The target is a DUF3850 domain-containing protein from Micromonosporaceae, possibly a single domain of it: MRNDPLVKVGDTVSLNTGDYCYGLGRLVLRVTRVDDGAQHPGIEWVHLVGVEVVGGEDQRFRSIVVRADALRRPGAVTRPARRRP

The starting design is a 92-residue helical minibinder: SRVEKMLRKFDEFKEEVKEAKTLKELREAKERIEEKLDEMHEEFLKLFAKLPEFSKEEKEEFEALFEAQFPLGERLEAALKEQEERLEREAQ

In silico complex, binder last:
């Protein structure tokens, strides 16, 4: 059985410069799609699509490529509160 | 090469940062740089989408591009912070 994924749809990720490709500054993204990253010697990455959040407000859709290690840091990934219809 | 073109672009970004003479100009330069980074990122994503089809040599070139941009971004952020601190001191 595979390990739990680093991030799931609905999660919010908090990233800094150096954590995601062509990034400059902090990025908060509410994830709407997760593509498995390509396996590559020396580094593991994850492709995410989501909505950028600034000051608690949804801004725009972003597609980013993120270092897997950045997602493993404590506090980088926040799960949404569970809700039942 | 794609790496060399990227290196030149980041050098241009650093020069724009150093040329800002006020905090307002620096903020405007940062916004222009961010727009250009978004464009470069979209081109990168096009390459990323083709990765499964790449030859070994093409994958190595893609990896070089991928790895090289991280330190360039960090240096650019440092340059922005340095310029901001300098301009804040001059305003005192």
């Amino acid at each position: 059985m595979r390990n739990d994924p680093l991030v799931k749809v609905g999660d919010t990720v908090s990233l800094n410069t150096g954590d995601y490709c062509y990034g400059l500054g902090r990025l908060v993204l509410r994830v709407t799609r997760v593509d498995d990253g390509a396996q590559h010697p020396g580094i593991e990455w994850v492709h995410l699509v989501g909505v950028e959040v600034v000051g608690g407000e949804d801004q725009r859709f972003r597609s980013i490529v993120v270092r897997a290690d950045a997602l493993r840091r404590p506090g980088a990934v926040t799960r949404p509160a569970r809700r039942r219809p | 090469s794609r790496v060399e073109k990227m290196l030149r672009k980041f050098d241009e970004f650093k020069e724009e940062v150093k040329e800002a003479k006020t905090l307002k100009e620096l903020r405007e330069a940062k916004e222009r740089i961010e727009e250009k980074l978004d464009e470069m990122h979209e081109e990168f994503l096009k390459l990323f989408a083709k990765l499964p089809e790449f030859s070994k040599e093409e994958k190595e070139e893609f990896e070089a591009l991928f790895e090289a941009q991280f330190p360039l971004g960090e240096r650019l952020e440092a340059a922005l912070k340095e310029q901001e601190e300098r301009l804040e001191r001059e305003a005192q």

The site combines a target loop, T17 to G25, with neighbouring strands bearing W45, H47, S63, V65 and R67. Binder helices 2 and 3 cover both, and helix 1 reaches target Y22. All structures and binding effects here are computed, not measured. Each mutant is built on the incumbent, the best design so far, and its substitutions carry forward only if it improves on that design. Residues belong to the binder unless assigned to the target.

## Mutant 1: F10M/L37P/E77I

What F10M/L37P/E77I does to predicted binding is weaken it greatly. No reliable pose emerges, so the new contacts are unknown. Proline probably disrupts helix 2 where L37 meets target L24, and isoleucine cannot reproduce E77's hydrogen bond to target T17.

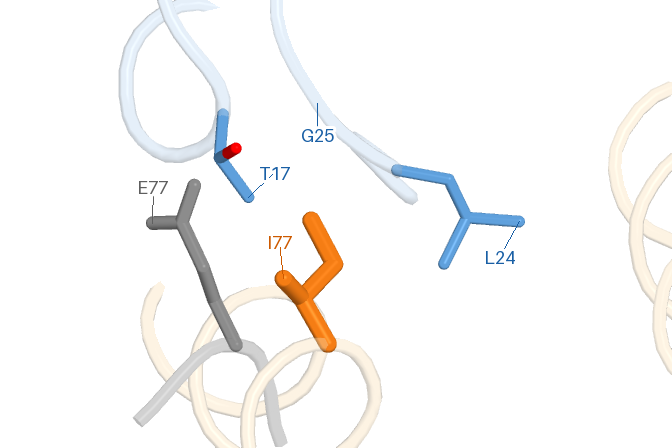
E77I, old side chain gray and new orange, with target T17, L24 and G25 in blue. Here and below, any dashes link polar atoms that lie close in one sampled model; the text follows the consensus of the predictions, so the two can differ.

## Mutant 2: H41L/F66V/L76S

The H41L/F66V/L76S mutant is expected to bind about as strongly as the incumbent. L41 keeps target Y22 but gives up the hydrogen bond to the target's S63 backbone, V66 retains only target W45, and S76 just grazes target L24. New contacts elsewhere, including L37 against target Y22, may compensate.

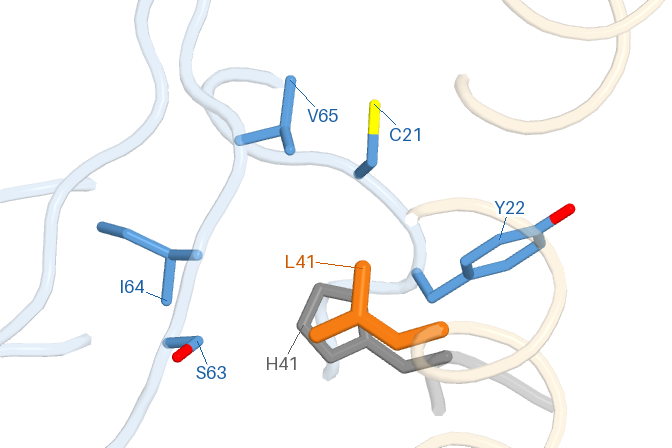
H41L with target C21, Y22 and S63.

## Mutant 3: E67I/F70H/Q83L

With E67I/F70H/Q83L in place, modelled binding stays roughly level. I67 trades a salt bridge with target R67 for nonpolar contact with target I43. H70 covers less of the loop than phenylalanine but hydrogen-bonds to the target's G18 backbone, so the exchanges may cancel. Position 83 lies outside the interface.

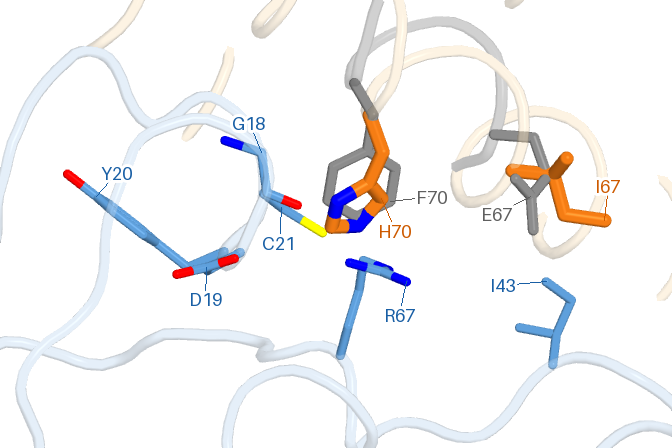
F70H and E67I with target G18, I43 and R67.

## Mutant 4: M40R/L45T/L76F

After M40R/L45T/L76F, the binder is predicted to hold the target more loosely than the incumbent does. R40 and F76 keep their target partners, Y22 and L24, while T45 shifts from target S63 to H47. H41 loses target Y22. The cost may lie in putting polar side chains at hydrophobic positions on helix 2.

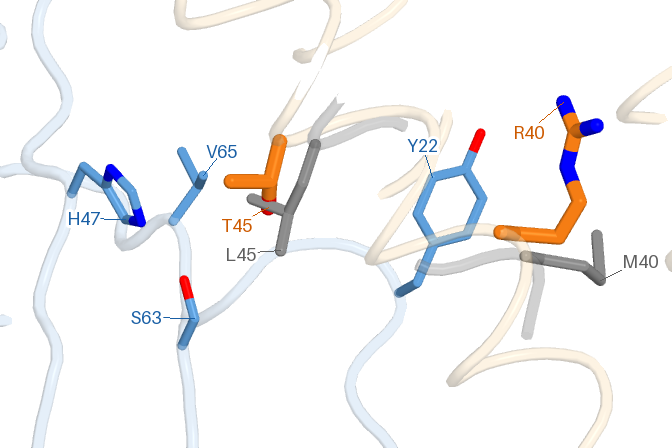
L45T and M40R with target Y22, H47 and S63.

## Mutant 5: K59T/F66L/E67D

What K59T/F66L/E67D does to computed binding is leave it much as it is. T59 drops a marginal contact with target H40, L66 keeps target W45 but not C21, and the shorter D67 meets target I43 instead of pairing with target R67. That salt bridge again looks dispensable.

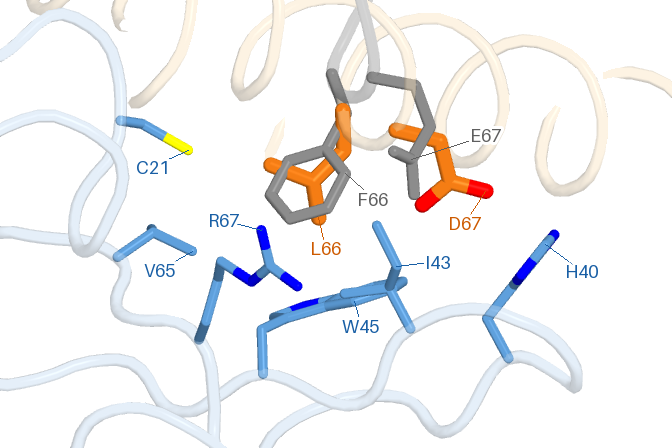
F66L and E67D with target C21, I43, W45 and R67.

## Mutant 6: K46R/F48I/E74R

The K46R/F48I/E74R mutant is predicted to bind far more strongly, and becomes the incumbent. I48 stays against target W45 and V65 while releasing target H47, R74 moves from target G18 to T17, and R46 makes no lasting contact. A compact aliphatic group may fit better beside the tryptophan, but the contacts do not explain so large a gain, and no substitution can be credited alone.

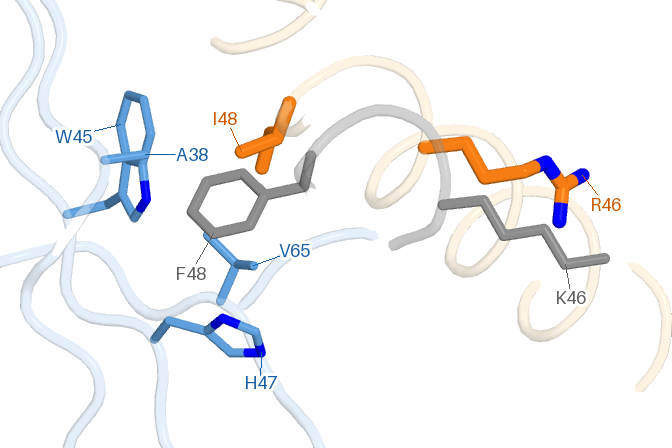
F48I and K46R with target W45, H47 and V65.

## Mutant 7: K30A/L51V/L65G

With K30A/L51V/L65G in place, predicted binding falls. L51 rests on target W45, whereas the shorter valine only brushes target H40. G65 loses a glancing contact with target Y22 and may loosen helix 3, since glycine favors helices poorly. Position 30 is off the interface.

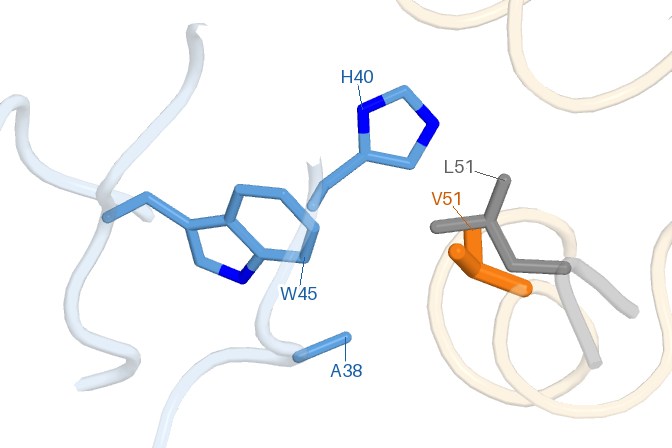
L51V with target A38, H40 and W45.

## Mutant 8: E34D/F66Y/F70L

After E34D/F66Y/F70L, the modelled grip is looser than the incumbent's. D34 remains peripheral and Y66 keeps phenylalanine's partners. The likelier cause is L70, which retains only target R67 where the flat ring also spans target G18, Y20 and C21.

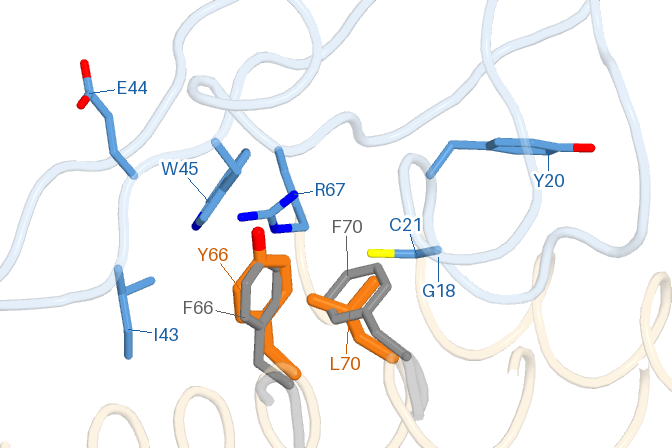
F66Y and F70L with target G18, Y20, C21, W45 and R67.

## Mutant 9: M6T/H41M/F70I

The predicted effect of M6T/H41M/F70I is to weaken binding. T6 scarcely reaches target Y22, M41 loses both that ring and the bond to the target's S63 backbone, and I70 lets go of target Y20 and C21. New salt bridges from D38 to target R60 and R62 apparently cannot offset the thinner loop coverage.

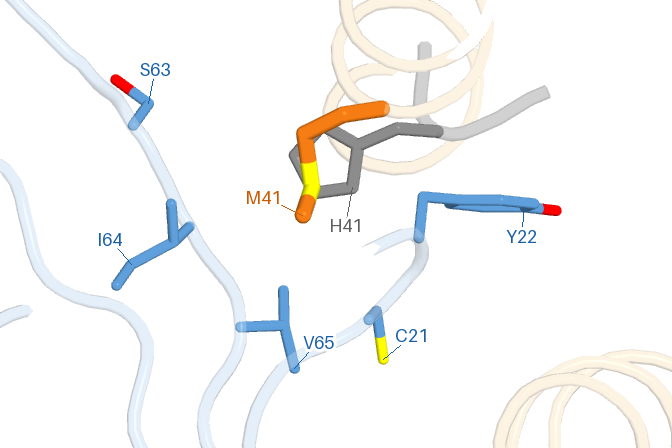
H41M with target C21, Y22, S63 and I64.

## Mutant 10: E34H/L45F/F66Y

The E34H/L45F/F66Y mutant is computed to bind about as strongly as the incumbent. H34 settles against target L24, and F45 extends from target H47 across S63, I64 and V65, while Y66 loses target W45. The added strand contact brings no evident net benefit.

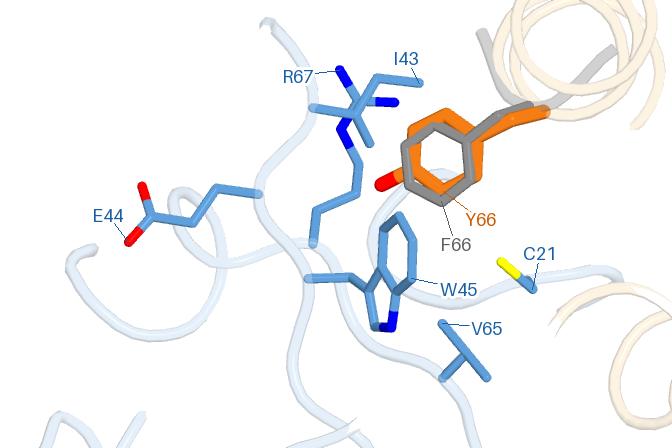
F66Y with target C21, I43 and W45.

## Mutant 11: H41Y/E63F/R74Y

With H41Y/E63F/R74Y in place, expected binding is about level. Y41 extends histidine's backbone hydrogen bonding from target S63 to I64 and V65, and Y74 adds target G18. F63 gains target W45 but forfeits the hydrogen bond to target H40. The contacts leave unexplained why this richer interface does no better.

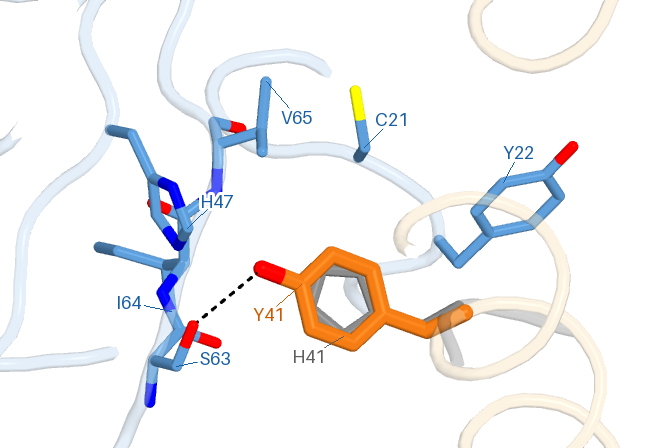
H41Y with target Y22, S63, I64 and V65.

## Mutant 12: F44H/L65A/L80F

After F44H/L65A/L80F, the binder's predicted hold is far looser than the incumbent's. Yet H44 still meets target C21 and Y22, F80 still meets target L24, and A65 loses only a marginal contact. Burying a polar imidazole in place of phenylalanine may be costly, though the contacts alone do not show it.

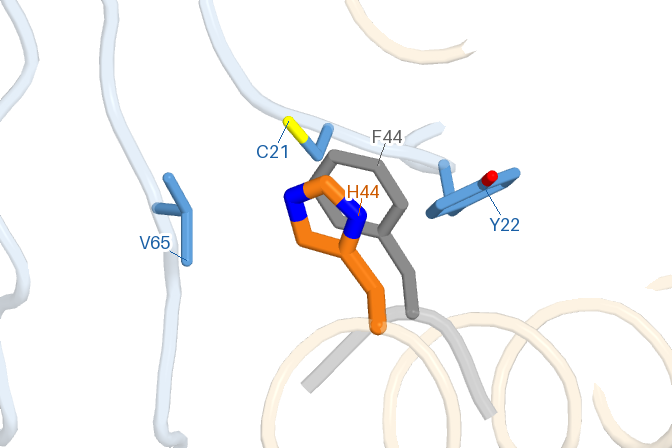
F44H with target C21, Y22 and V65.

## Mutant 13: E63R/Q69F/E77D

What E63R/Q69F/E77D does to modelled binding is weaken it sharply. F69 remains against target C21 and Y22 but lacks the amide that bonds to the latter's backbone, plausibly leaving a buried polar group unsatisfied. R63 switches its hydrogen bonding from target H40 to the backbone of target P41 and G42. D77 keeps target T17, while L80 loses target L24.

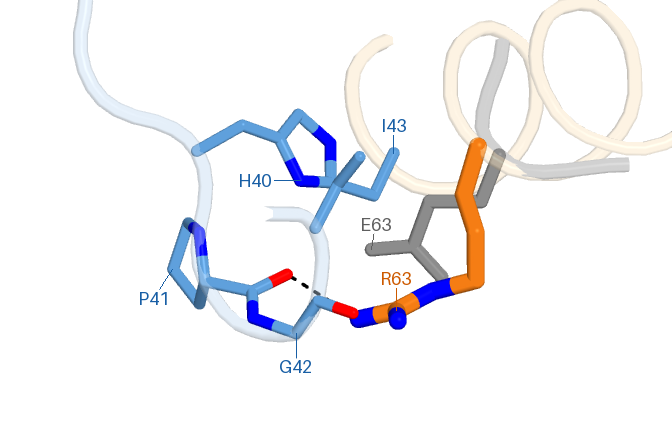
E63R with target H40, P41, G42 and I43.

## Mutant 14: H41N/F66Y/G73A

The H41N/F66Y/G73A mutant is expected to bind more strongly, and becomes the incumbent. N41 preserves the bond to the target's S63 backbone, Y66 keeps target C21, I43 and W45, and D38 regains its salt bridge with target R60. A73 only skims the loop but may steady helix 3. F66Y has already appeared without a gain, which hints at its companions or the combination.

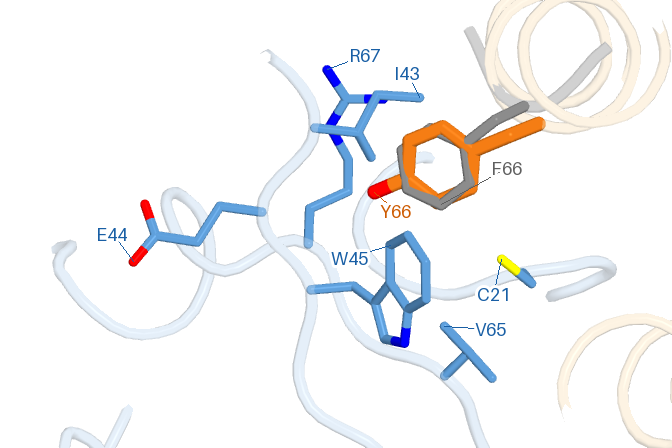
F66Y with target C21, I43, W45 and R67.

## Mutant 15: Y66E/Q69Y/A73Y

With Y66E/Q69Y/A73Y in place, computed binding falls steeply. The binder adopts a different pose: E66 and Y69 leave the loop for target F61, E66 pairs with target R33, and Y73 has no stable partner. Charge at a hydrophobic position and extra bulk over the loop probably make the original fit untenable.

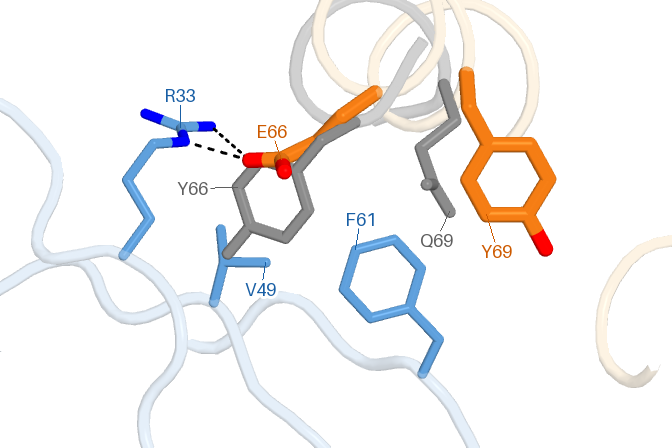
Y66E and Q69Y, with the old binder laid onto the new pose, beside target R33, V49 and F61.

## Mutant 16: N41H/F44Y/L80P

After N41H/F44Y/L80P, the binder is predicted to hold on far more loosely than the incumbent. Positions 41 and 44 keep their partners, but P80 loses target L24 and probably distorts helix 3. The hydroxyl of Y44 may add a burial penalty.

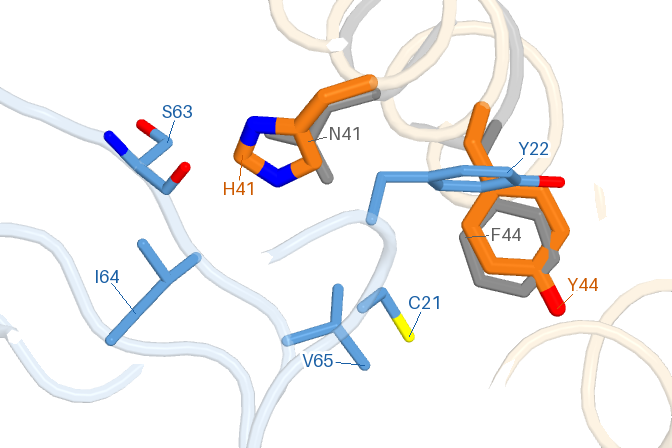
N41H and F44Y with target C21, Y22 and S63.

## Mutant 17: F10K/L37A/E63L

The computed effect of F10K/L37A/E63L is to weaken binding greatly. F10 and L37 both flank target Y22; K10 abandons it, and A37 barely reaches it and loses target L24. L63 gains target W45 but cannot hydrogen-bond to target H40. Stripping the tyrosine's hydrophobic surroundings seems the likeliest cause.

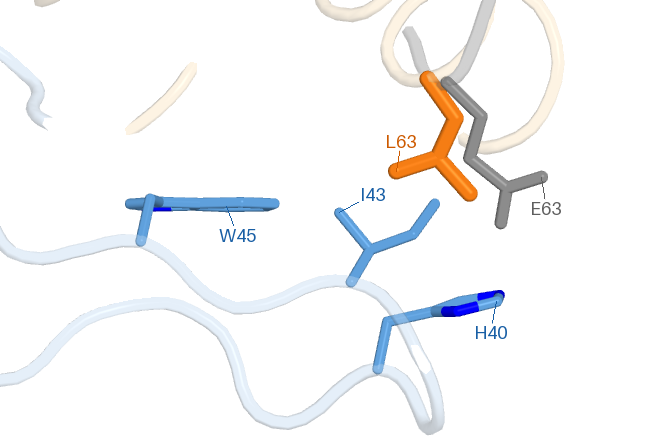
E63L with target H40, I43 and W45.

## Mutant 18: L51S/F62Y/Q69I

The L51S/F62Y/Q69I mutant is predicted to bind far less strongly. S51 and Y62 exchange nonpolar contact with target W45 for hydrogen bonds, to target H40 and W45 respectively. I69 loses the bond to the target's Y22 backbone. Either kind of loss could account for the drop.

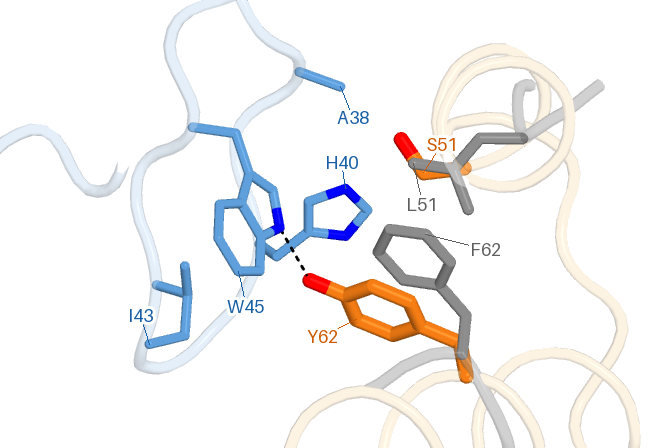
L51S and F62Y with target H40 and W45.

## Mutant 19: L37D/F62L/L65Y

With L37D/F62L/L65Y in place, modelled binding falls. D37 loses target L24 and sets a carboxylate against target Y22, which F10 no longer touches. L62 keeps target W45. Y65 gains a hydrogen bond to target Y22, apparently too little to repay desolvating the aspartate.

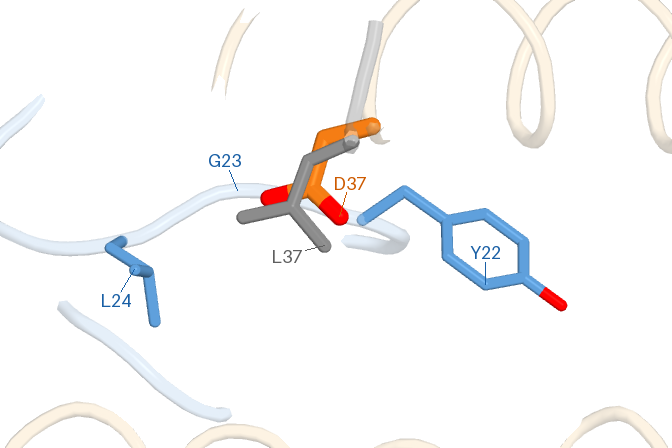
L37D with target Y22, G23 and L24.

## The resulting design

The best design is mutant 14, which carries H41N/K46R/F48I/F66Y/G73A/E74R and is predicted to bind far more strongly than the start: SRVEKMLRKFDEFKEEVKEAKTLKELREAKERIEEKLDEMNEEFLRLIAKLPEFSKEEKEEFEALYEAQFPLARRLEAALKEQEERLEREAQ

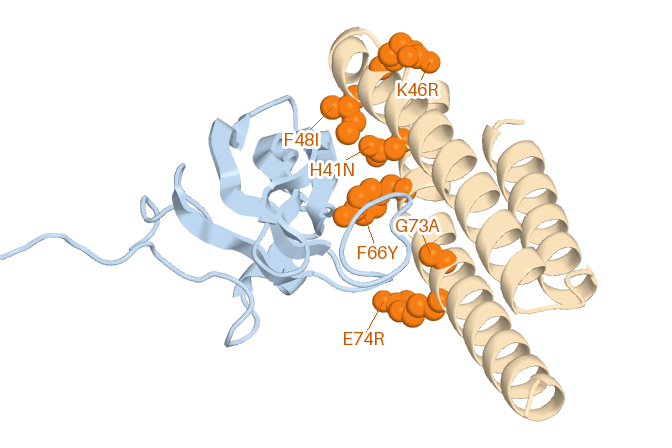
The final complex, target pale blue and binder pale orange, with side chains that differ from the start as orange spheres.

## What the target asks of a binder

Because substitutions come in groups, these preferences are inferences. The predictions favor a hydrophobic collar around target Y22, built from M6, F10, L37, M40 and F44, with L37, L76 and L80 covering target L24. Beside that collar, Q69 and N41 hydrogen-bond to the target backbone at Y22 and S63. Every replacement of Q69 accompanies a large predicted loss, whereas position 41 is more permissive.

Around target W45, the predictions favor nonpolar or aromatic side chains, as in I48, L51, F62 and Y66. Over the loop they favor a ring at 70 and a small residue at 73. The salt bridges appear negotiable, and extra aromatic contact alone promises little. Designs fare best in prediction when they avoid proline or new glycine in the helices, charge at 10, 37 or 66, added polarity at 44, and shorter side chains at 51.